The starting design was a 125-residue nanobody modeled against an ABM domain-containing protein from Pseudomonadota. All structures were computed, and the binding outcomes were predictions drawn from them rather than measurements.

Target sequence: MKHLIVSYAIKPDLVEENARLIRAVFDELNAQSPKGLRYAALRDDNGRFVHIVEQADGAPGLEEHASFRAFQKSFGDRCSARPEVRELAIIGAYAMMQDAAEYPAAG

Starting nanobody: QVQLQESGGGLVQAGGSLRLSCAASGGTISKYLMGWFRQAPGKEREFVAASYSRGGKTYYADSVRGRFTISRDNAKNTVYLEMNSLKPEDTAVYYCAAVLDYFFDPEDELGYQFWGQGTQVTVSS

Predicted complex (target, then binder):
């Protein structure tokens, strides 16, 4: 199981295009429901993006999807500086990236 | 920190074959997008081939597709470039490169973080 974080800043004029390309990736993933992949993408108000990716060993990666290859095209040109990629070890996780509708209303 | 060392370069006649090796230390290639680039005298460095860490997915420049094969031996922590049907135009210094297998376009040299020192390949007619 591989855990990666990718963080970067996007040129101001290209922030919404970058977000649109990312949304297309999630549309495809939600439609296909591939195994061995968990993935979240977040942004702030200043054009910064963070991707958190969890991949099972040997599972197909994001590059198998046409929407992700579209996102990759010109990615470096959209960035205002070189992205950072780091492999991480999990210390813990609790109920992350779920919307409020998934919490129980009452016991 | 990953360190890369190329070997296997040399002089070969046109139509011949050569196998380059890229030995890695300080990290395992199973986690990395691995690429080969080359630079001929007086020219910009250009993409040759790349291999993702998973699924064995590979990419080749049009000029080498069908003649060159990239492969990995994870047990030896080594990436290979098998070059067949060599042409004088293939004469160059060949570089091995690596980055965590992730968001970068495999053909974009600016995405690669670690580089070897290069090995010379000379193809004579």
């Amino acid at each position: 199981m591989k855990h990666l974080i990718v963080s970067y800043a996007i040129k101001p004029d290209l922030v919404e295009e970058n977000a649109r390309l990312i949304r297309a990736v999630f549309d495809e993933l939600n439609a296909q429901s591939p195994k061995g992949l968990r993935y979240a993408a977040l942004r702030d108000d200043n054009g910064r993006f963070v991707h958190i990716v969890e991949q099972a060993d040997g599972a197909p990666g994001l590059e198998e999807h046409a929407s992700f290859r579209a996102f990759q095209k010109s990615f470096g040109d959209r960035c205002s500086a070189r992205p950072e990629v780091r492999e991480l070890a999990i210390i813990g996780a609790y109920a992350m990236m779920q919307d409020a509708a998934e919490y129980p209303a009452a016991g | 920190q990953v360190q890369l060392q190329e070997s296997g370069g040399g002089l070969v006649q046109a139509g011949g074959s050569l196998r380059l090796s890229c030995a890695a230390s300080g990290g395992t290639i199973s986690k990395y997008l691995m690429g080969w680039f080359r630079q001929a005298p007086g020219k910009e460095r250009e993409f040759v081939a790349a291999s993702y860490s998973r699924g064995g997915k590979t990419y080749y420049a049009d000029s080498v597709r069908g003649r060159f094969t990239i492969s990995r031996d994870n047990a030896k922590n080594t990436v290979y470039l098998e070059m067949n049907s060599l042409k004088p135009e293939d004469t160059a210094v060949y570089y091995c490169a690596a980055v965590l297998d992730y968001f970068f376009d495999p053909e974009d040299e600016l995405g690669y973080q670690f580089w070897g020192q290069g090995t010379q390949v000379t193809v004579s007619s």

Residues were numbered sequentially along each chain. The binder's CDR3 supplied the hydrophobic contacts, with F103 in a largely nonpolar pocket between the target's strands and a helix, and L100 and F104 beside target V85. CDR1 and CDR2 added salt bridges, pairing binder K31, R54 and K57 with target E87, E63 and E64, respectively. This design was the first running best.

## F104T and Y112E

The first variant combined F104T and Y112E in CDR3. F104 had rested on target P83 and V85, with a backbone hydrogen bond to Q72, while Y112 had grazed target R82. Predicted binding after these mutations was far weaker, and the binder could not be placed reliably. Lost aromatic packing may have contributed, but neither mutation was tested alone.

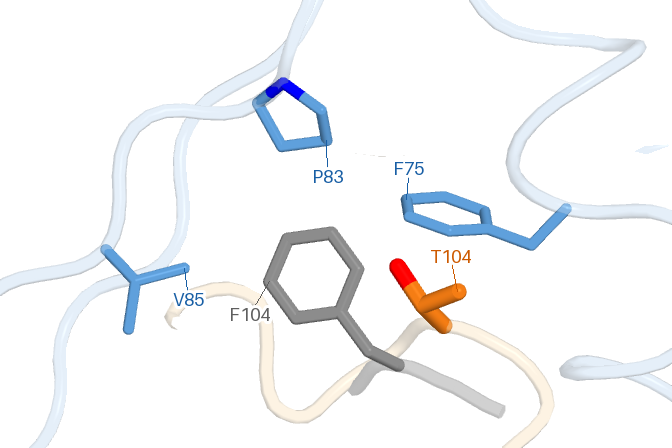
F104T beside target F75, P83 and V85, with the old side chain gray, the new one orange and target residues blue. Throughout, dashed lines are the polar contacts of just the one model drawn; the text follows the consensus of the predictions, so the two can differ.

## R54N and F103H

R54N altered a CDR2 residue that contacted target Q55, G61 and E63, and F103H altered the ring lying against target V6, H51, V53, F68 and F71. The variant's modeled grip was looser than before. No dependable pose emerged to separate the two effects.

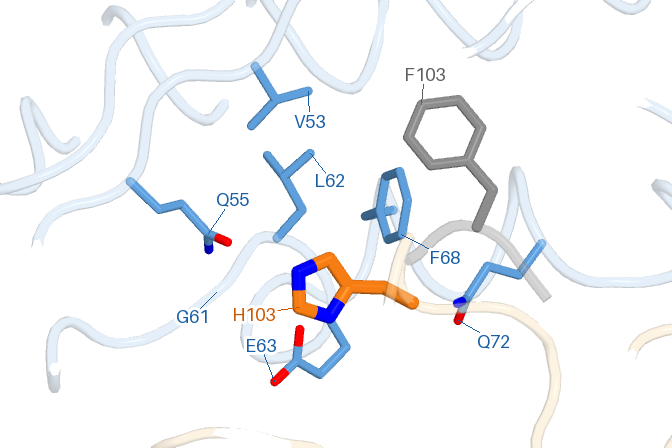
F103H, with the variant laid onto the earlier pose, near target V53, L62 and F68.

## L110M

L110M changed a CDR3 residue that made a backbone hydrogen bond to target R82. Predicted affinity stayed close to that of the running best. Methionine exchanged that bond for packing against target G76, while binder R54 lost both its salt bridge to target E63 and its unfavorable proximity to K2. These changes may have offset one another.

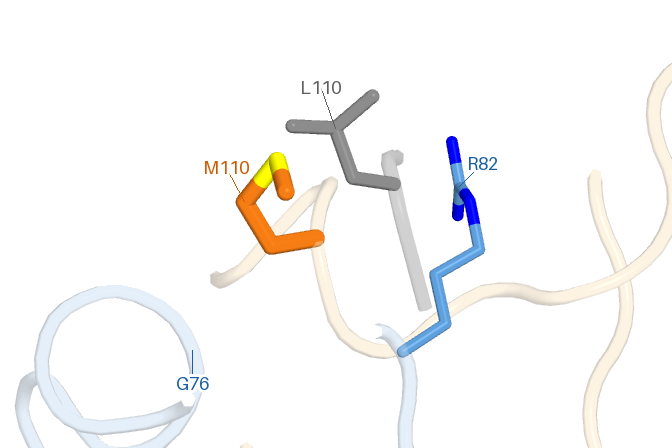
L110M beside target G76 and R82.

## L110V

L110V placed a smaller, branched side chain at the same position by target R82. Relative to the running best, it seemed to leave modeled complex formation unaffected. The backbone bond survived, plausibly because it did not require leucine.

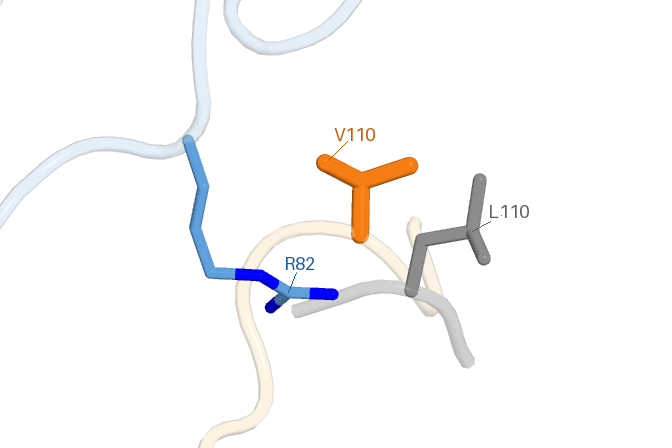
L110V beside target R82.

## F103H

F103H was next made alone, replacing the phenyl ring in the target pocket around V6 and F68. Computed binding was much weaker, with no reliable pose. The polar imidazole was probably costly to bury there. Why the decline had been milder alongside R54N remained unexplained.

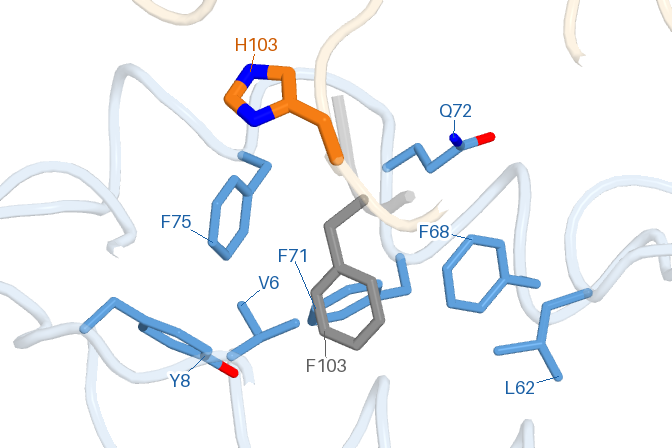
F103H near target V6, F68 and F71.

## Y59K

Y59K replaced a CDR2 tyrosine that only brushed target E63. The predicted grip was about as tight as before. Lysine found no lasting partner despite the nearby carboxylate, suggesting that this position was peripheral.

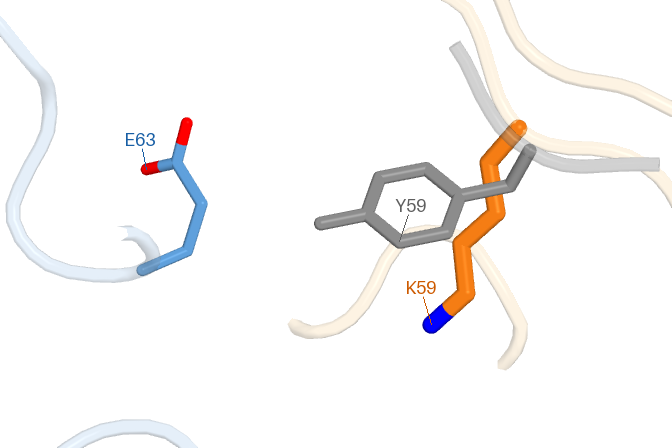
Y59K beside target E63.

## L110Y

L110Y introduced an aromatic ring where leucine had made its backbone bond to target R82. Expected affinity showed no real departure from the running best. Tyrosine kept the bond and added no contact, so side-chain identity here appeared to matter little in the starting design.

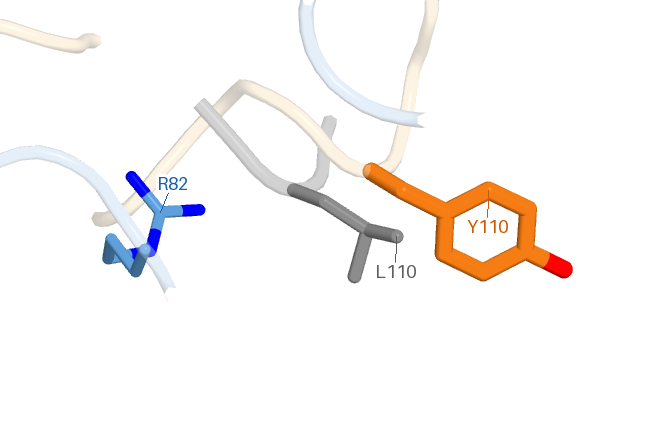
L110Y beside target R82.

## F103N

F103N substituted a small amide for the ring that touched target V6, V53 and F68. The mutation was predicted to disfavor complex formation strongly, and the binder's placement became uncertain. As with histidine, the likely cost was a polar group among residues poorly able to hydrogen-bond with it.

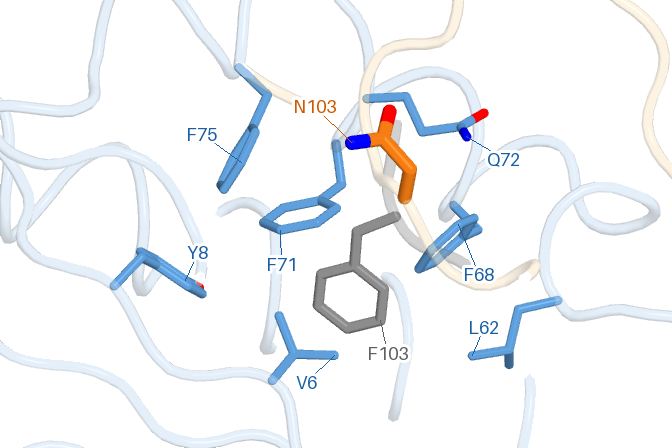
F103N near target V6, F68 and F71.

## F103G

F103G removed the side chain from that same target pocket altogether. Predicted binding was stronger, and this variant became the running best.

Glycine only skimmed target E63, F68 and Q72, but its neighbors rearranged. Binder Y102, originally against target L4, now lay against V6, V53, L62 and F68. Binder D101 gained a backbone hydrogen bond to target K2, and binder K57 a salt bridge to target E63. Glycine's small size and flexibility probably let the adjacent ring take over the pocket.

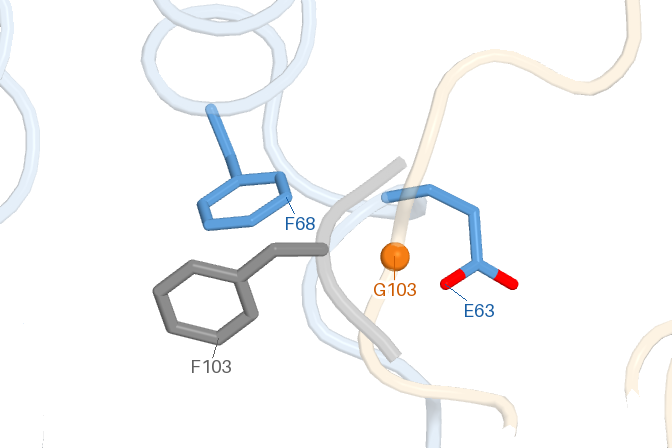
F103G, with the old binder laid onto the new pose, near target E63 and F68.

## L100S

With F103G carried forward, L100S replaced a CDR3 leucine lying along target V85, R86 and E87. The modeled grip was far looser, and no trustworthy pose was found. Serine was presumably too small and polar to cover this strand.

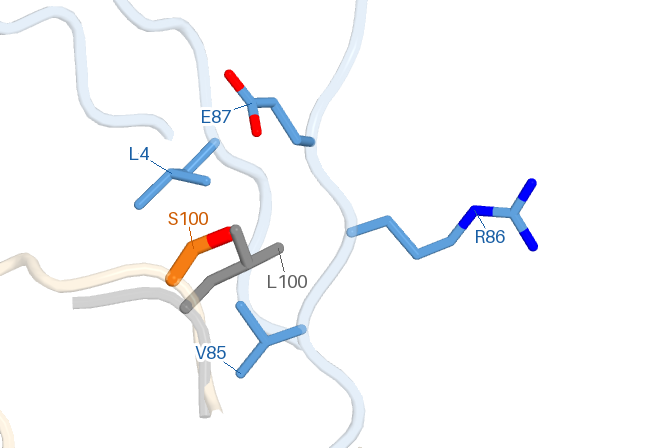
L100S beside target L4, V85, R86 and E87.

## D101T

D101T changed the CDR3 aspartate that made the backbone bond to target K2 and sat near the like charge of E63. Predicted affinity fell sharply from the running best, leaving no well-defined complex. Charge alone would have suggested a gain, so aspartate may instead have supported the loop's shape.

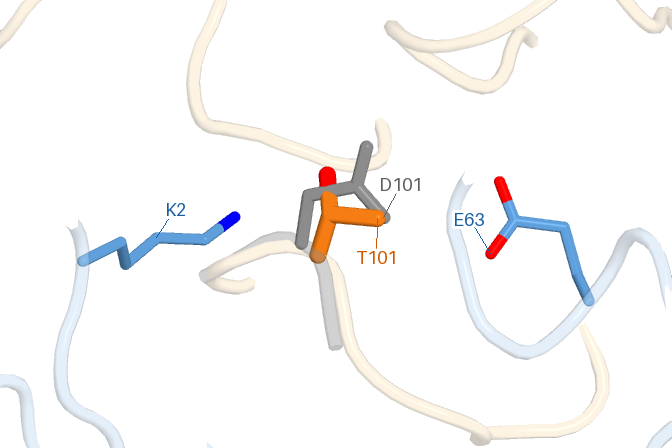
D101T beside target K2 and E63.

## Y102F

Y102F removed the hydroxyl from the ring now seated against target V6, V53, L62 and F68. It seemed to favor modeled complex formation and was retained. Phenylalanine kept those contacts and added target H51, although binder K57 lost its bridge to target E63. The pocket likely suited a ring with no polar group to desolvate.

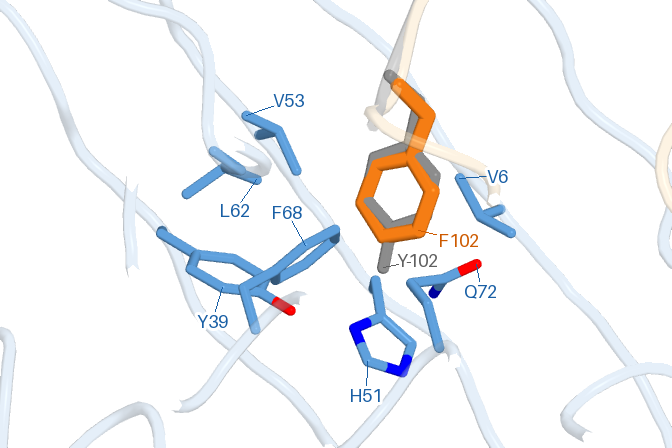
Y102F among target V6, Y39, H51, V53, L62 and F68.

## G55Y

G55Y added bulk at a CDR2 position with no persistent target contact. Computed binding was essentially the same. The bridge from binder K57 to target E63 returned, but tyrosine engaged nothing, probably because it lay outside the interface.

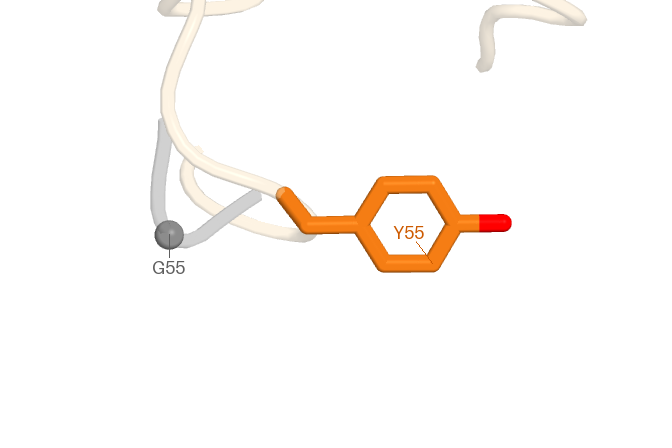
G55Y, with no target residue close enough to be drawn.

## L110M revisited

L110M was repeated in the design carrying F103G and Y102F, where leucine rested on target G76. The predicted grip was tighter than before, and the mutation was kept. Methionine reached target G76, R82 and P83, and both it and binder E109 made backbone hydrogen bonds to R82. The altered loop had apparently positioned this long, flexible side chain to turn a neutral mutation into a useful one.

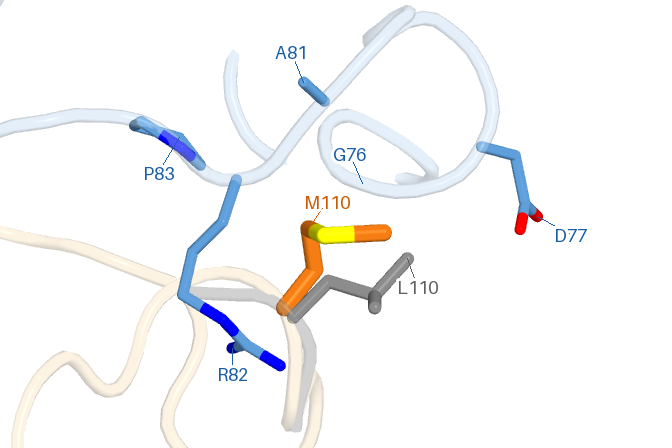
L110M beside target G76, R82 and P83.

## D105E

D105E lengthened a CDR3 residue that had a backbone hydrogen bond to target Q72. Expected affinity declined from the running best. Glutamate leaned against Q72 but lost the bond, which may have been the better anchor for the loop.

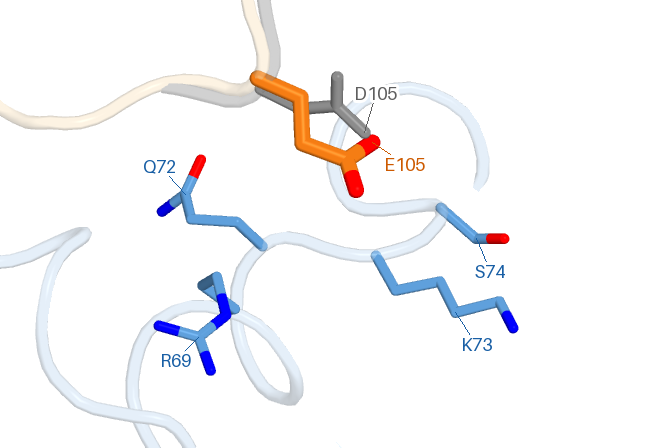
D105E beside target R69, Q72, K73 and S74.

## K57R and G111V

K57R in CDR2 and G111V in CDR3 replaced residues in marginal contact with target E64 and R82, respectively. Together they were predicted to favor complex formation, and both were carried forward. Arginine formed salt bridges with target E63 and E64, while valine met target F75, although binder F104 and M110 drew away from target P83. The broad guanidinium group, the added hydrophobic contact or both could have accounted for the gain.

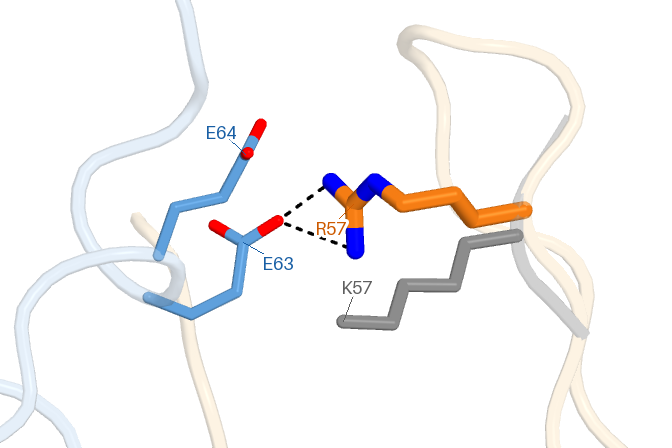
K57R beside target E63 and E64.

## F104S and M110Q

F104S and M110Q made two CDR3 positions polar. F104 had covered target F75 and V85, and M110 had contacted target G76 and R82. Modeled binding was weaker. Serine merely grazed target Q72, while glutamine kept target G76 and hydrogen-bonded to D77 but lost R82. Reduced hydrophobic packing was a likely cause, though each mutation's share was unresolved.

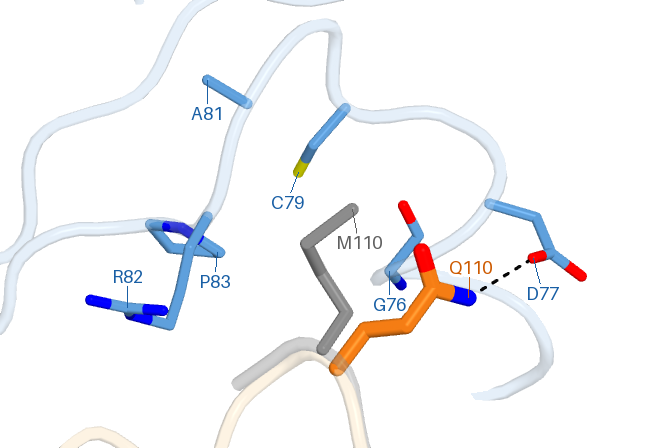
M110Q beside target G76, D77 and R82.

## F102V

F102V shrank the residue that now touched target V6, Y39, H51, V53, L62, F68 and F71. The variant's predicted hold was looser. Valine reached only target L4 and V6, suggesting that the pocket called for bulk as well as hydrophobicity.

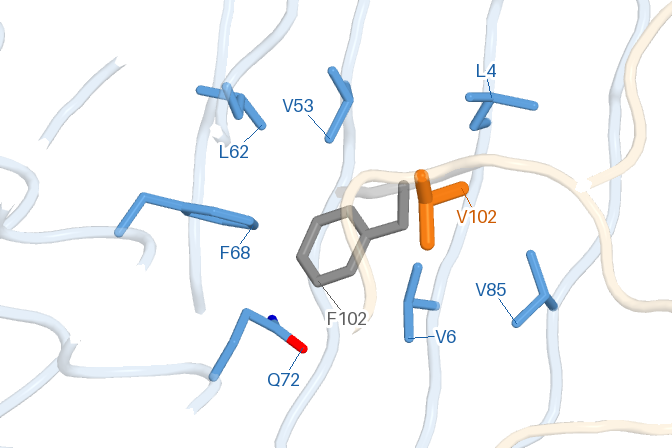
F102V near target L4, V6, V53, L62 and F68.

## Y52N and V111L

Y52N replaced a CDR2 ring lying against target E63, and V111L enlarged the residue on target F75. Computed affinity fell below that of the running best. Asparagine hydrogen-bonded to E63 and leucine added target P83, but binder R57 approached the like charge of target R69, and binder R54 lost its packing against target Q55 and its bond to A56. These costs may have outweighed the new contacts, although neither mutation was isolated.

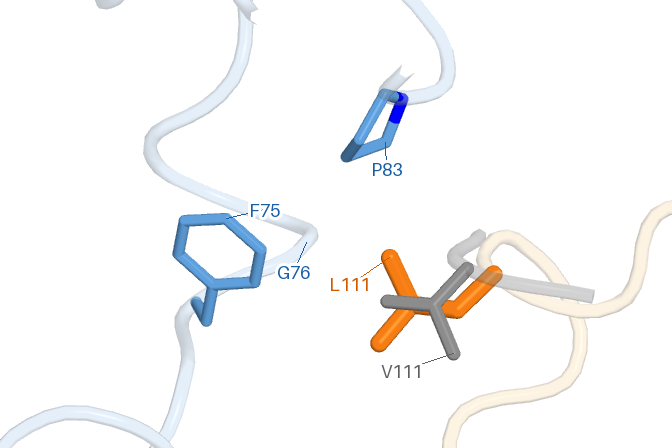
V111L beside target F75, G76 and P83.

## The resulting design

The best design overall carried K57R, Y102F, F103G, L110M and G111V. It was predicted to bind far better than the starting nanobody, with a confidently modeled interface.

Final sequence: QVQLQESGGGLVQAGGSLRLSCAASGGTISKYLMGWFRQAPGKEREFVAASYSRGGRTYYADSVRGRFTISRDNAKNTVYLEMNSLKPEDTAVYYCAAVLDFGFDPEDEMVYQFWGQGTQVTVSS

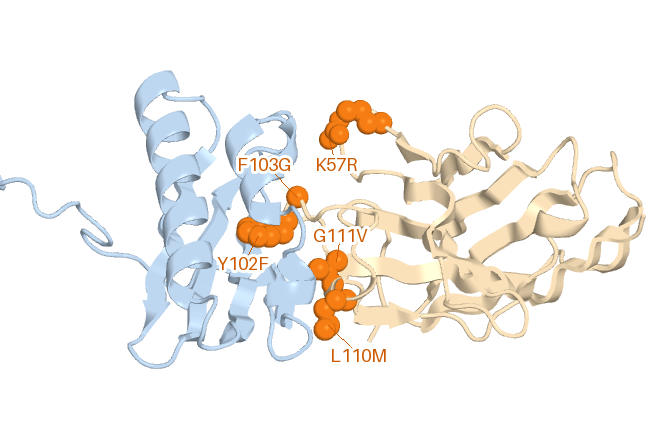
The final complex, with the target pale blue, the binder pale orange and side chains differing from the start as orange spheres.

The predictions favored an interface carried by CDR3, with phenylalanine at binder position 102 filling the target's hydrophobic pocket and glycine beside it at 103. They also favored leucine at 100 along the target's V85 strand, and aspartate at 101 and 105. Methionine at 110 helped only after the loop had changed. Paired mutations gave less direct support for aromatic rings at 52 and 104, valine at 111 against target F75, and arginine at 57 facing target E63 and E64. The changes to avoid, by these predictions, were polar side chains at binder positions 100 or 103, a small side chain at 102, and even modest replacements of the aspartates at 101 and 105.